Designing a minibinder against a DUF1349 domain-containing protein

The target was a DUF1349 domain-containing protein from Flavobacteriia.

Target sequence: MLAFILFTFKCYSQSGVVVPRGTIGSFDVPNGTYLKDVDNEYLPYVGTWKAIKDNKEFTFVFQVFYEHLHTYPNGDYYYQDELKAKYEVKDITTGIVLFTTMSAVNYDDFLISALSTPYEGGRLDFYFCDIAHCYNTMTFSLIRIPGSTIQLKYGIFSFGDWWSPEDCPAYPERTDVPVPIPRTWVIYNKQ

Starting binder sequence: MDFILREIDKKLFDGEELTKEEIDKYIKRAEKVMEKSSSSHGPNNAEIMAVFNMYFQLKRMSKQ

This is the structural model for those sequences.
């Protein structure tokens, strides 16, 4: 006689209803909704990108995390495609790496995230919480250049309202906190 | 919810004036999103952190 043991799982359904990301918010979607990049709108931003400014080389490495599970504390959940980046800053004169997250492998280690999908015209907005530097929060944009697949315009830099001075005894003022991304308009070149 | 945030962000970028009723409505929506979500800050919560930043901006506007 075979006995079947039924396990009750906290079951997140496989992705169910597919909805284009950027057309609705994630707050009220039915459980199992997949907010998908259906038109491959992230593809132009994927890869390794470098900019040079003020004797520093700034690097982004962008990749897409497909169908990533998000859960709320109450057990609600959805799946989402996400464009995220790791970064590096190198002093060009000395060759010293000043700041890096290039060891990032897992979803949680990528500190730069696209907020949604691009606007018409190819502007994509990003959020960055720099946990290594006082949880300093920043936003910026990458804007496609018409006719180019190898250059992106970086700009619209802004600080967020949140940073954690209590976690940051080395930098007593926010103005002392390192900013490991450009604060001005620059061009990023695909590698 | 990111759709609503994109709408507000666009209006503010364009210099459009929000009514008091709109500000109060968006504050309440932001509060609901933050309550449902983890209170923890971090890169995994980029959308929630964007809501948090918008909430502070709306609160400053409501005091004027």
């Amino acid at each position: 006689m075979l006995a079947f043991i039924l396990f009750t799982f906290k079951c997140y359904s496989q992705s169910g209803v597919v909805v284009p990301r950027g057309t609705i918010g994630s707050f009220d979607v039915p459980n199992g909704t997949y907010l998908k990049d259906v038109d491959n709108e992230y593809l132009p931003y994927v890869g390794t990108w470098k900019a040079i400014k003020d004797n520093k080389e700034f690097t982004f490495v962008f990749q897409v995390f497909y169908e990533h599970l998000h859960t709320y504390p109450n057990g609600d959940y959805y799946y989402q495609d996400e464009l995220k980046a790791k970064y590096e800053v190198k002093d060009i004169t000395t060759g010293i790496v000043l700041f890096t997250t290039m060891s990032a492998v897992n979803y949680d280690d990528f500190l730069i995230s696209a907020l949604s999908t691009p606007y018409e015209g190819g502007r994509l907005d990003f959020y960055f919480c720099d946990i290594a530097h006082c949880y300093n929060t920043m936003t910026f944009s990458l804007i496609r250049i018409p006719g180019s697949t190898i250059q992106l315009k970086y700009g619209i830099f802004s600080f967020g309202d949140w940073w954690s001075p209590e976690d940051c005894p080395a930098y007593p003022e926010r103005t002392d906190v390192p900013v490991p991304i450009p604060r001005t308009w620059v061009i990023y070149n695909k590698q | 919810m990111d759709f609503i945030l994109r709408e507000i962000d666009k209006k503010l970028f364009d210099g459009e004036e929000l009514t008091k009723e709109e500000i109060d409505k968006y504050i309440k929506r932001a509060e609901k999103v933050m309550e449902k979500s983890s209170s923890s800050h971090g890169p995994n919560n980029a959308e929630i952190m964007a809501v948090f930043n918008m909430y502070f901006q709306l609160k400053r506007m409501s005091k004027q």

All structures and effects on binding described here were computed, so they are plausible estimates rather than measurements.

Step 1. Predicted binding after R6V+P43A was worse than that of the incumbent, the best design so far, which here was the starting binder. Arg6, in the binder's first helix, had hydrogen-bonded to the target's Ser116 and Thr117 backbone and rested on Tyr119. The binder's loop residue Pro43 had packed against the target's Leu111 and Ile131. The variant could not be placed reliably, so lost reach at either site is only a possible explanation.

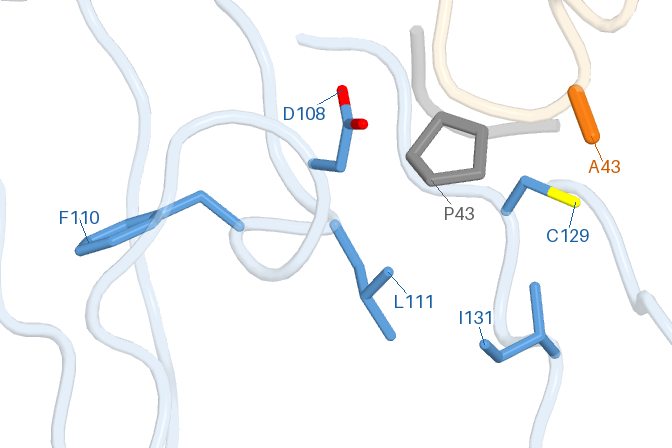
P43A, laid onto the earlier design's pose, with the old side chain gray, the new one orange and target residues including Leu111 and Ile131 blue. Only one of the repeated predictions is pictured each time, with dashes for its possible hydrogen bonds; the discussion ignores those that don't recur across predictions.

Step 2. One would expect the M49G variant to bind more tightly than the incumbent. Met49, in the binder's third helix, had packed against the target's Tyr127 and Trp162, whereas glycine only grazed Tyr127. Elsewhere, the binder's Met1 gained a backbone hydrogen bond with the target's Leu115. Removing a side chain may have let the binder settle better, a reminder that a contact is not necessarily a benefit. M49G was carried forward.

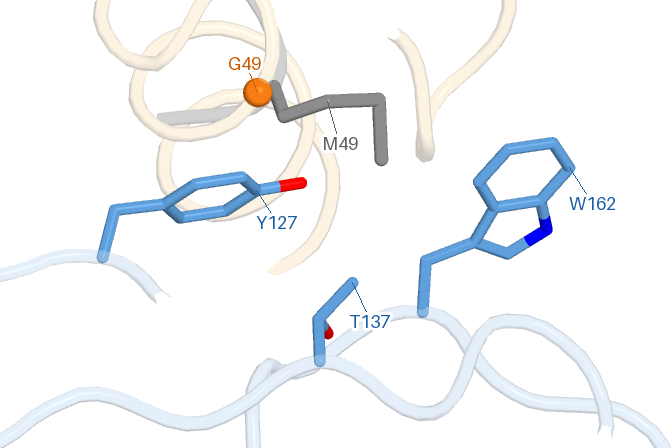
M49G beside the target's Tyr127, Thr137 and Trp162.

Step 3. With V33W in place, the target was predicted to be engaged far worse than by the incumbent. Val33, in the binder's second helix, had sat against the target's Phe27. The variant had no trustworthy pose, but a likely inference is that tryptophan's large, rigid ring did not fit a space suited to valine.

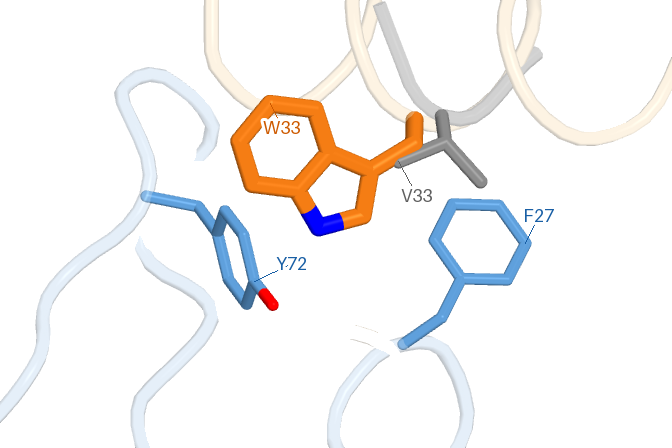
V33W near the target's Phe27 and Tyr72.

Step 4. The modelled interface of S38F+G42M was likely worse than the incumbent's. In the binder's loop, Phe38 merely brushed the target's Pro73, as serine had. Met42 reached the target's Trp162, where glycine had only skimmed Tyr127 and Cys129. The binder's Arg6 and Glu47 added contacts, but Met1 lost its backbone hydrogen bond. The extra bulk may have disturbed the loop, though the contacts gave no clear cause.

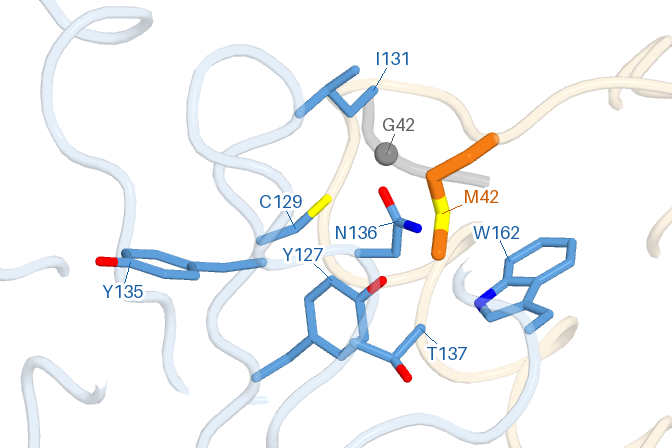
G42M among target residues including Tyr127, Cys129 and Trp162.

Step 5. Binding after E47R+F56N was computed to be worse than the incumbent's. In the third helix, Glu47 had formed a salt bridge with the target's Arg21 and a hydrogen bond with Ser26, while Phe56 had leaned on the target's Asp161. No dependable pose emerged. Facing Arg21 with another positive charge could have caused repulsion, but losing the aromatic ring could also have mattered.

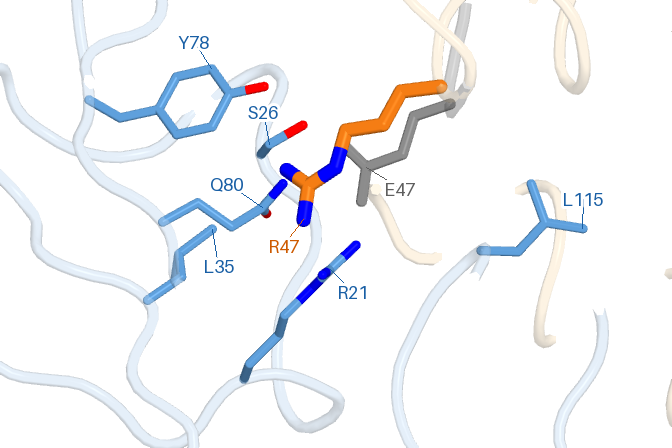
E47R, laid onto the earlier design's pose, near target residues including Arg21, Ser26 and Gln80.

Step 6. The K36R+A46V variant would be expected to bind far more weakly than the incumbent. The binder's Lys36 had lain along the target's Phe27 and Tyr72, hydrogen-bonding to the Phe27 backbone and pairing with Asp76. The binder's Ala46 had packed on the target's Tyr127. The variant's placement was uncertain. Arginine keeps the charge but has a broader tip, and valine branches close to the backbone, so either might have spoiled a close fit.

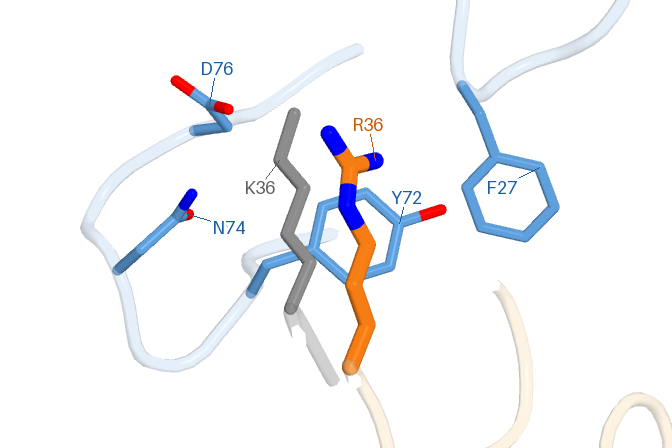
K36R beside the target's Phe27, Tyr72, Asn74 and Asp76.

Step 7. With M1L+D9Y, the target was predicted to be engaged about as well as by the incumbent. Leu1 gave up methionine's packing and backbone hydrogen bond with the target's Leu115. Tyr9 packed on that leucine instead, replacing aspartate's hydrogen bond to the target's Tyr119. The binder's Asp14 gained a salt bridge to the target's Arg123, while its Asn53 lost a hydrogen bond to the target's Asp161 backbone. Gains and losses apparently balanced, and the incumbent stayed.

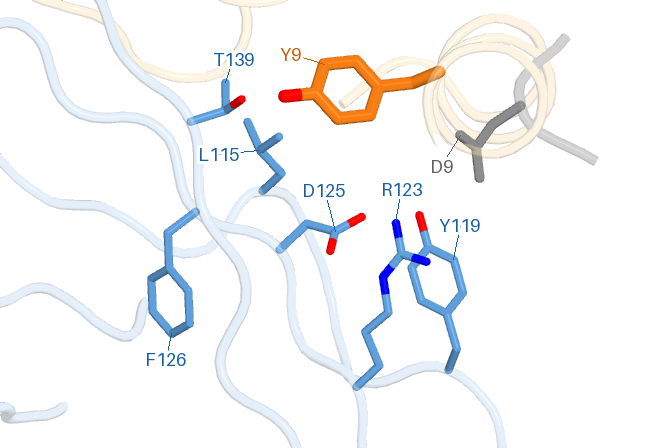
D9Y near target residues including Leu115, Tyr119 and Asp125.

Step 8. The computed interface of F3G+R6T+V33W+H41F was likely far worse than the incumbent's. The original side chains had met the target's Ile24, Ser116, Phe27 and Trp162, respectively, and the variant found no convincing pose. Since V33W alone had caused a large drop, this result revealed little about the other three mutations.

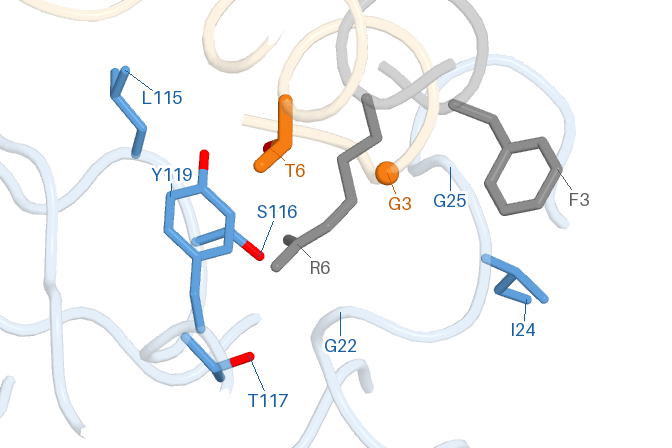
R6T and F3G near target residues including Ile24, Ser116 and Tyr119.

Step 9. Predicted binding after F13M+A46P was better than the incumbent's. Phe13, in the first helix, had scarcely reached the target's Arg123, whereas the more flexible methionine packed against Ile156. Pro46 kept alanine's contact with the target's Tyr127 and added Ser113. Proline is often comfortable at the start of a helix and may have steadied the third one. Both mutations were carried forward, their separate contributions unknown.

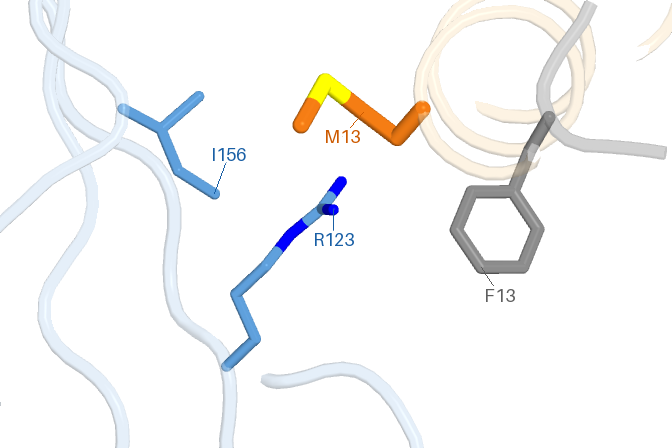
F13M with the target's Arg123 and Ile156.

Step 10. One would expect D2N+K10R to bind more weakly than the incumbent. The binder's Asp2 had sat near the target's Asp28, and asparagine removed that pairing of like charges while making only glancing contact. Arg10 packed on the target's Tyr119, as lysine had. These contacts did not explain the decline.

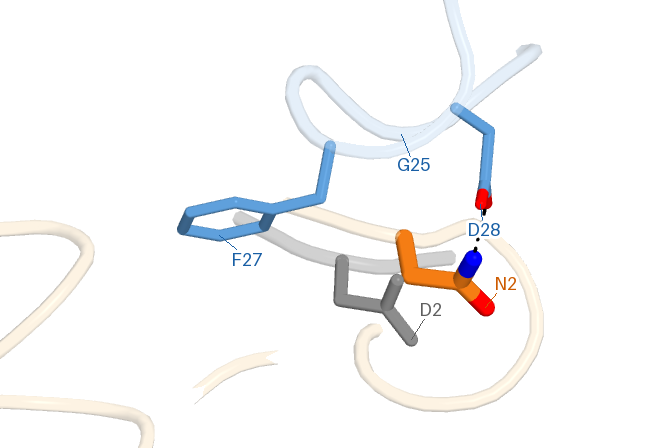
D2N near the target's Gly25, Phe27 and Asp28.

Step 11. With R6M+K10R in place, the target was predicted to be engaged better than by the incumbent. Met6 gave up arginine's side-chain hydrogen bonds, kept its packing on the target's Ser116 and Tyr119, and added Leu115. A long nonpolar chain plausibly suited that leucine and aromatic ring. Arg10 stayed against Tyr119 and added a hydrogen bond involving the backbone. Around the target's Phe27, the binder's Leu5 and Glu47 gained packing while Arg29 and Lys36 lost it. Both mutations were kept, and the presence of K10R here cast suspicion on D2N in the previous step.

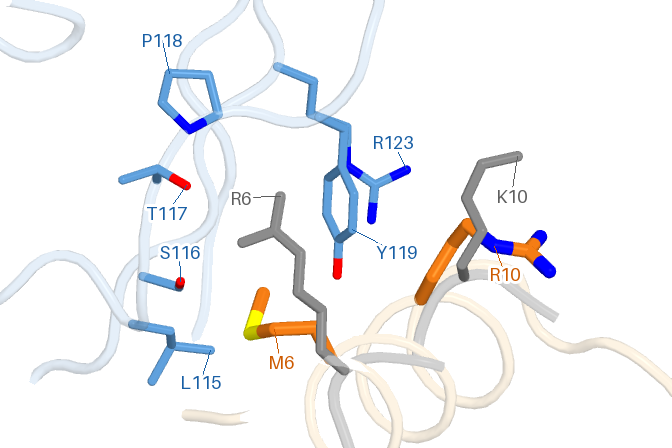
R6M and K10R beside target residues including Leu115, Ser116 and Tyr119.

Step 12. The modelled interface of F3K+D9N+H41N+R60K was likely better than the incumbent's. The binder's Asp9 had been close to the target's Asp125, and neutral Asn9 turned that potential repulsion into a hydrogen bond. Lys3 made no lasting contact, where phenylalanine had made little. Asn41 gave up histidine's packing on the target's Trp162, and Lys60 preserved the salt bridge to Asp161. The binder's Asn45 also gained contacts with the target's His70 and Tyr78. Charge relief is an attractive explanation, but no mutation was isolated, and all four were carried forward.

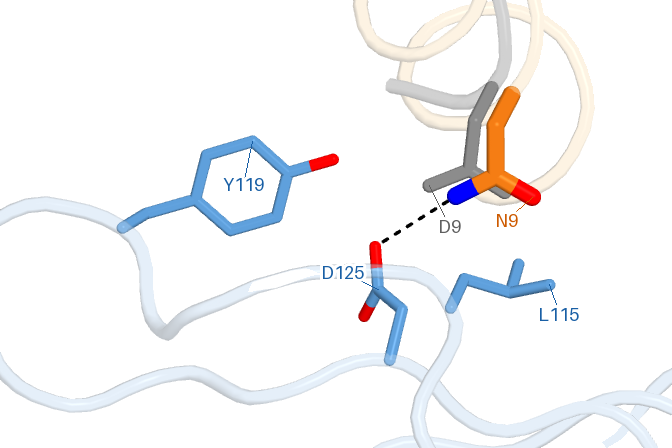
D9N with the target's Leu115, Tyr119 and Asp125.

Step 13. Binding after D2N+S38G was computed to be far worse than the incumbent's. The binder's Asp2 had packed on the target's Ile24 and Gly25, but asparagine only grazed Gly25. Gly38, like serine, hardly met the target's Pro73. Further away, the binder's Met6, Asn9 and Pro43 lost contacts with the target's Tyr119, Asp125 and Leu111, respectively. A looser loop or a displaced N-terminus might have shifted the whole binder.

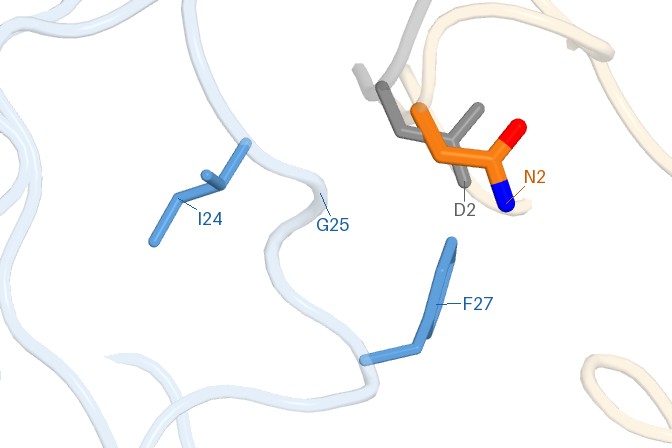
D2N near the target's Ile24, Gly25 and Phe27.

Step 14. The D2N+S37A variant would be expected to bind more weakly than the incumbent. Asn2 again loosened the packing on the target's Ile24 and Gly25, while Ala37, like serine, made only faint contact near Pro73. The binder's Pro43 again left the target's Leu111. D2N had now lost with three different partners, suggesting that aspartate was preferable despite the nearby negative charge, although the mutation was never tested alone.

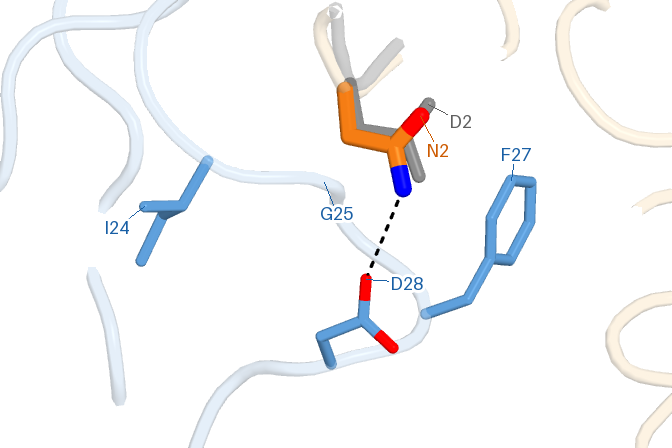
D2N beside the target's Ile24, Gly25, Phe27 and Asp28.

Step 15. With N9L+N44K, the target was predicted to be engaged about as well as by the incumbent. Leu9 traded the hydrogen bond to the target's Asp125 for packing on Leu115 and Asp125. In the loop, Asn44 had been only lightly in touch with the target, and lysine made no stable contact. The binder's Phe56 lost its packing on the target's Trp162. As in step 7, position 9 seemed to accept a hydrophobic side chain, and the incumbent stayed.

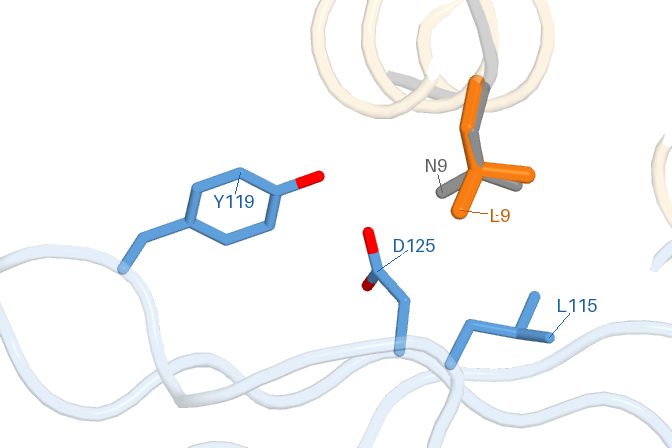
N9L with the target's Leu115, Tyr119 and Asp125.

Step 16. The computed interface of R29E+G42A was likely equal to the incumbent's. Arg29, in the second helix, had only brushed the target's Phe27 and Asp28, and Gly42 had skimmed its Tyr127 and Cys129. Neither replacement held a contact. The binder's Pro43 and Phe56 lost some packing, without evident cost. Both mutated positions appeared peripheral, and the incumbent was retained.

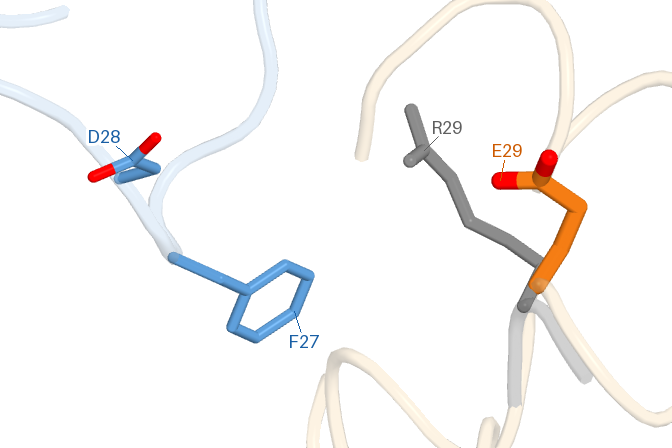
R29E near the target's Phe27 and Asp28.

Step 17. Predicted binding after M13F+G49M, which restored two starting residues, was far worse than the incumbent's. Phe13 met the same target residues as methionine had: Asp125, Thr139, Phe140 and Ile156. Met49 made only slight contact with the target's Cys129 and Thr137. Further along the third helix, the binder's Gln57 and Lys60 lost their hold on the target's Asp161, and Pro43 left Leu111. Together with step 2, this suggested that bulk at position 49 hindered the seating of that helix, though Phe13 may have contributed.

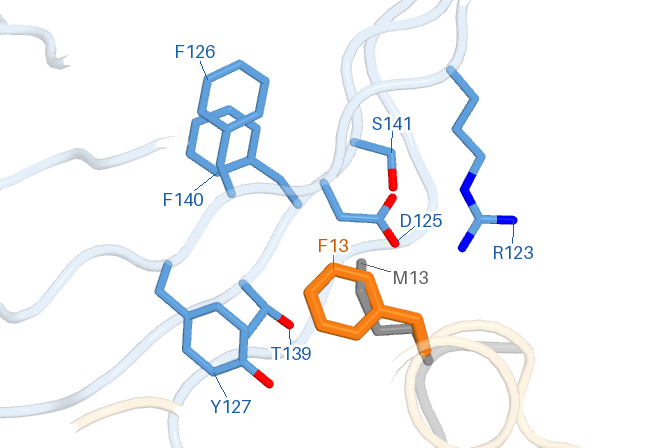
M13F among target residues including Asp125, Thr139 and Phe140.

The best design overall came from step 12 and carried F3K+R6M+D9N+K10R+F13M+H41N+A46P+M49G+R60K. It was predicted to bind far better than the starting design, with a confidently modelled interface.

Final binder sequence: MDKILMEINRKLMDGEELTKEEIDKYIKRAEKVMEKSSSSNGPNNPEIGAVFNMYFQLKKMSKQ

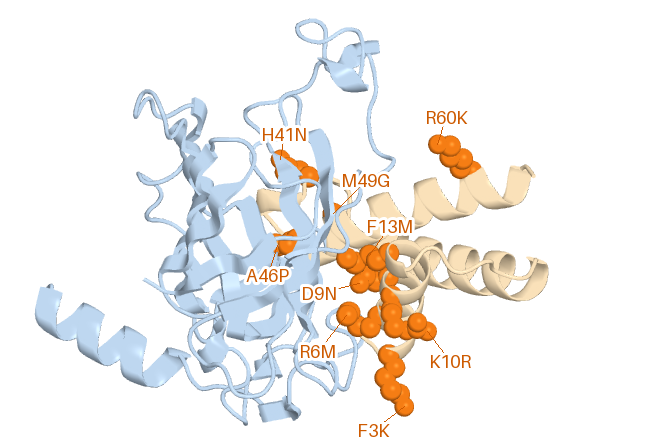
The whole final complex, with the target pale blue, the binder pale orange and side chains that differ from the start shown as orange spheres.

The predictions favored a binder that laid flexible, nonpolar side chains along its first helix: Met6 against the target's Leu115, Ser116 and Tyr119, and Met13 against Thr139, Phe140 and Ile156. Between them, binder position 9 accepted either asparagine or leucine opposite the target's Asp125. Around the target's Phe27, the favored design kept a compact Val33 and a slender Lys36 that reached the target's Asp76. The binder's Pro43 covered the target's Leu111 and Ile131, and its Pro46 rested on Ser113.

In the third helix, the clearest preference was for glycine over methionine at position 49, near the target's Tyr127. The binder's Phe56 packed on the target's Trp162, and complementary charges paired its Glu47 and Lys60 with the target's Arg21 and Asp161.

The predictions argued most directly against bulk at binder positions 33 and 49. On the weaker evidence of combined mutations, they also discouraged replacing the binder's Asp2 with asparagine, putting short branched residues at position 6, altering Ser38 or Lys36, and reversing the charge at position 47. Overall, they favored side chains sized to let the whole binder settle, even at the cost of an individual contact.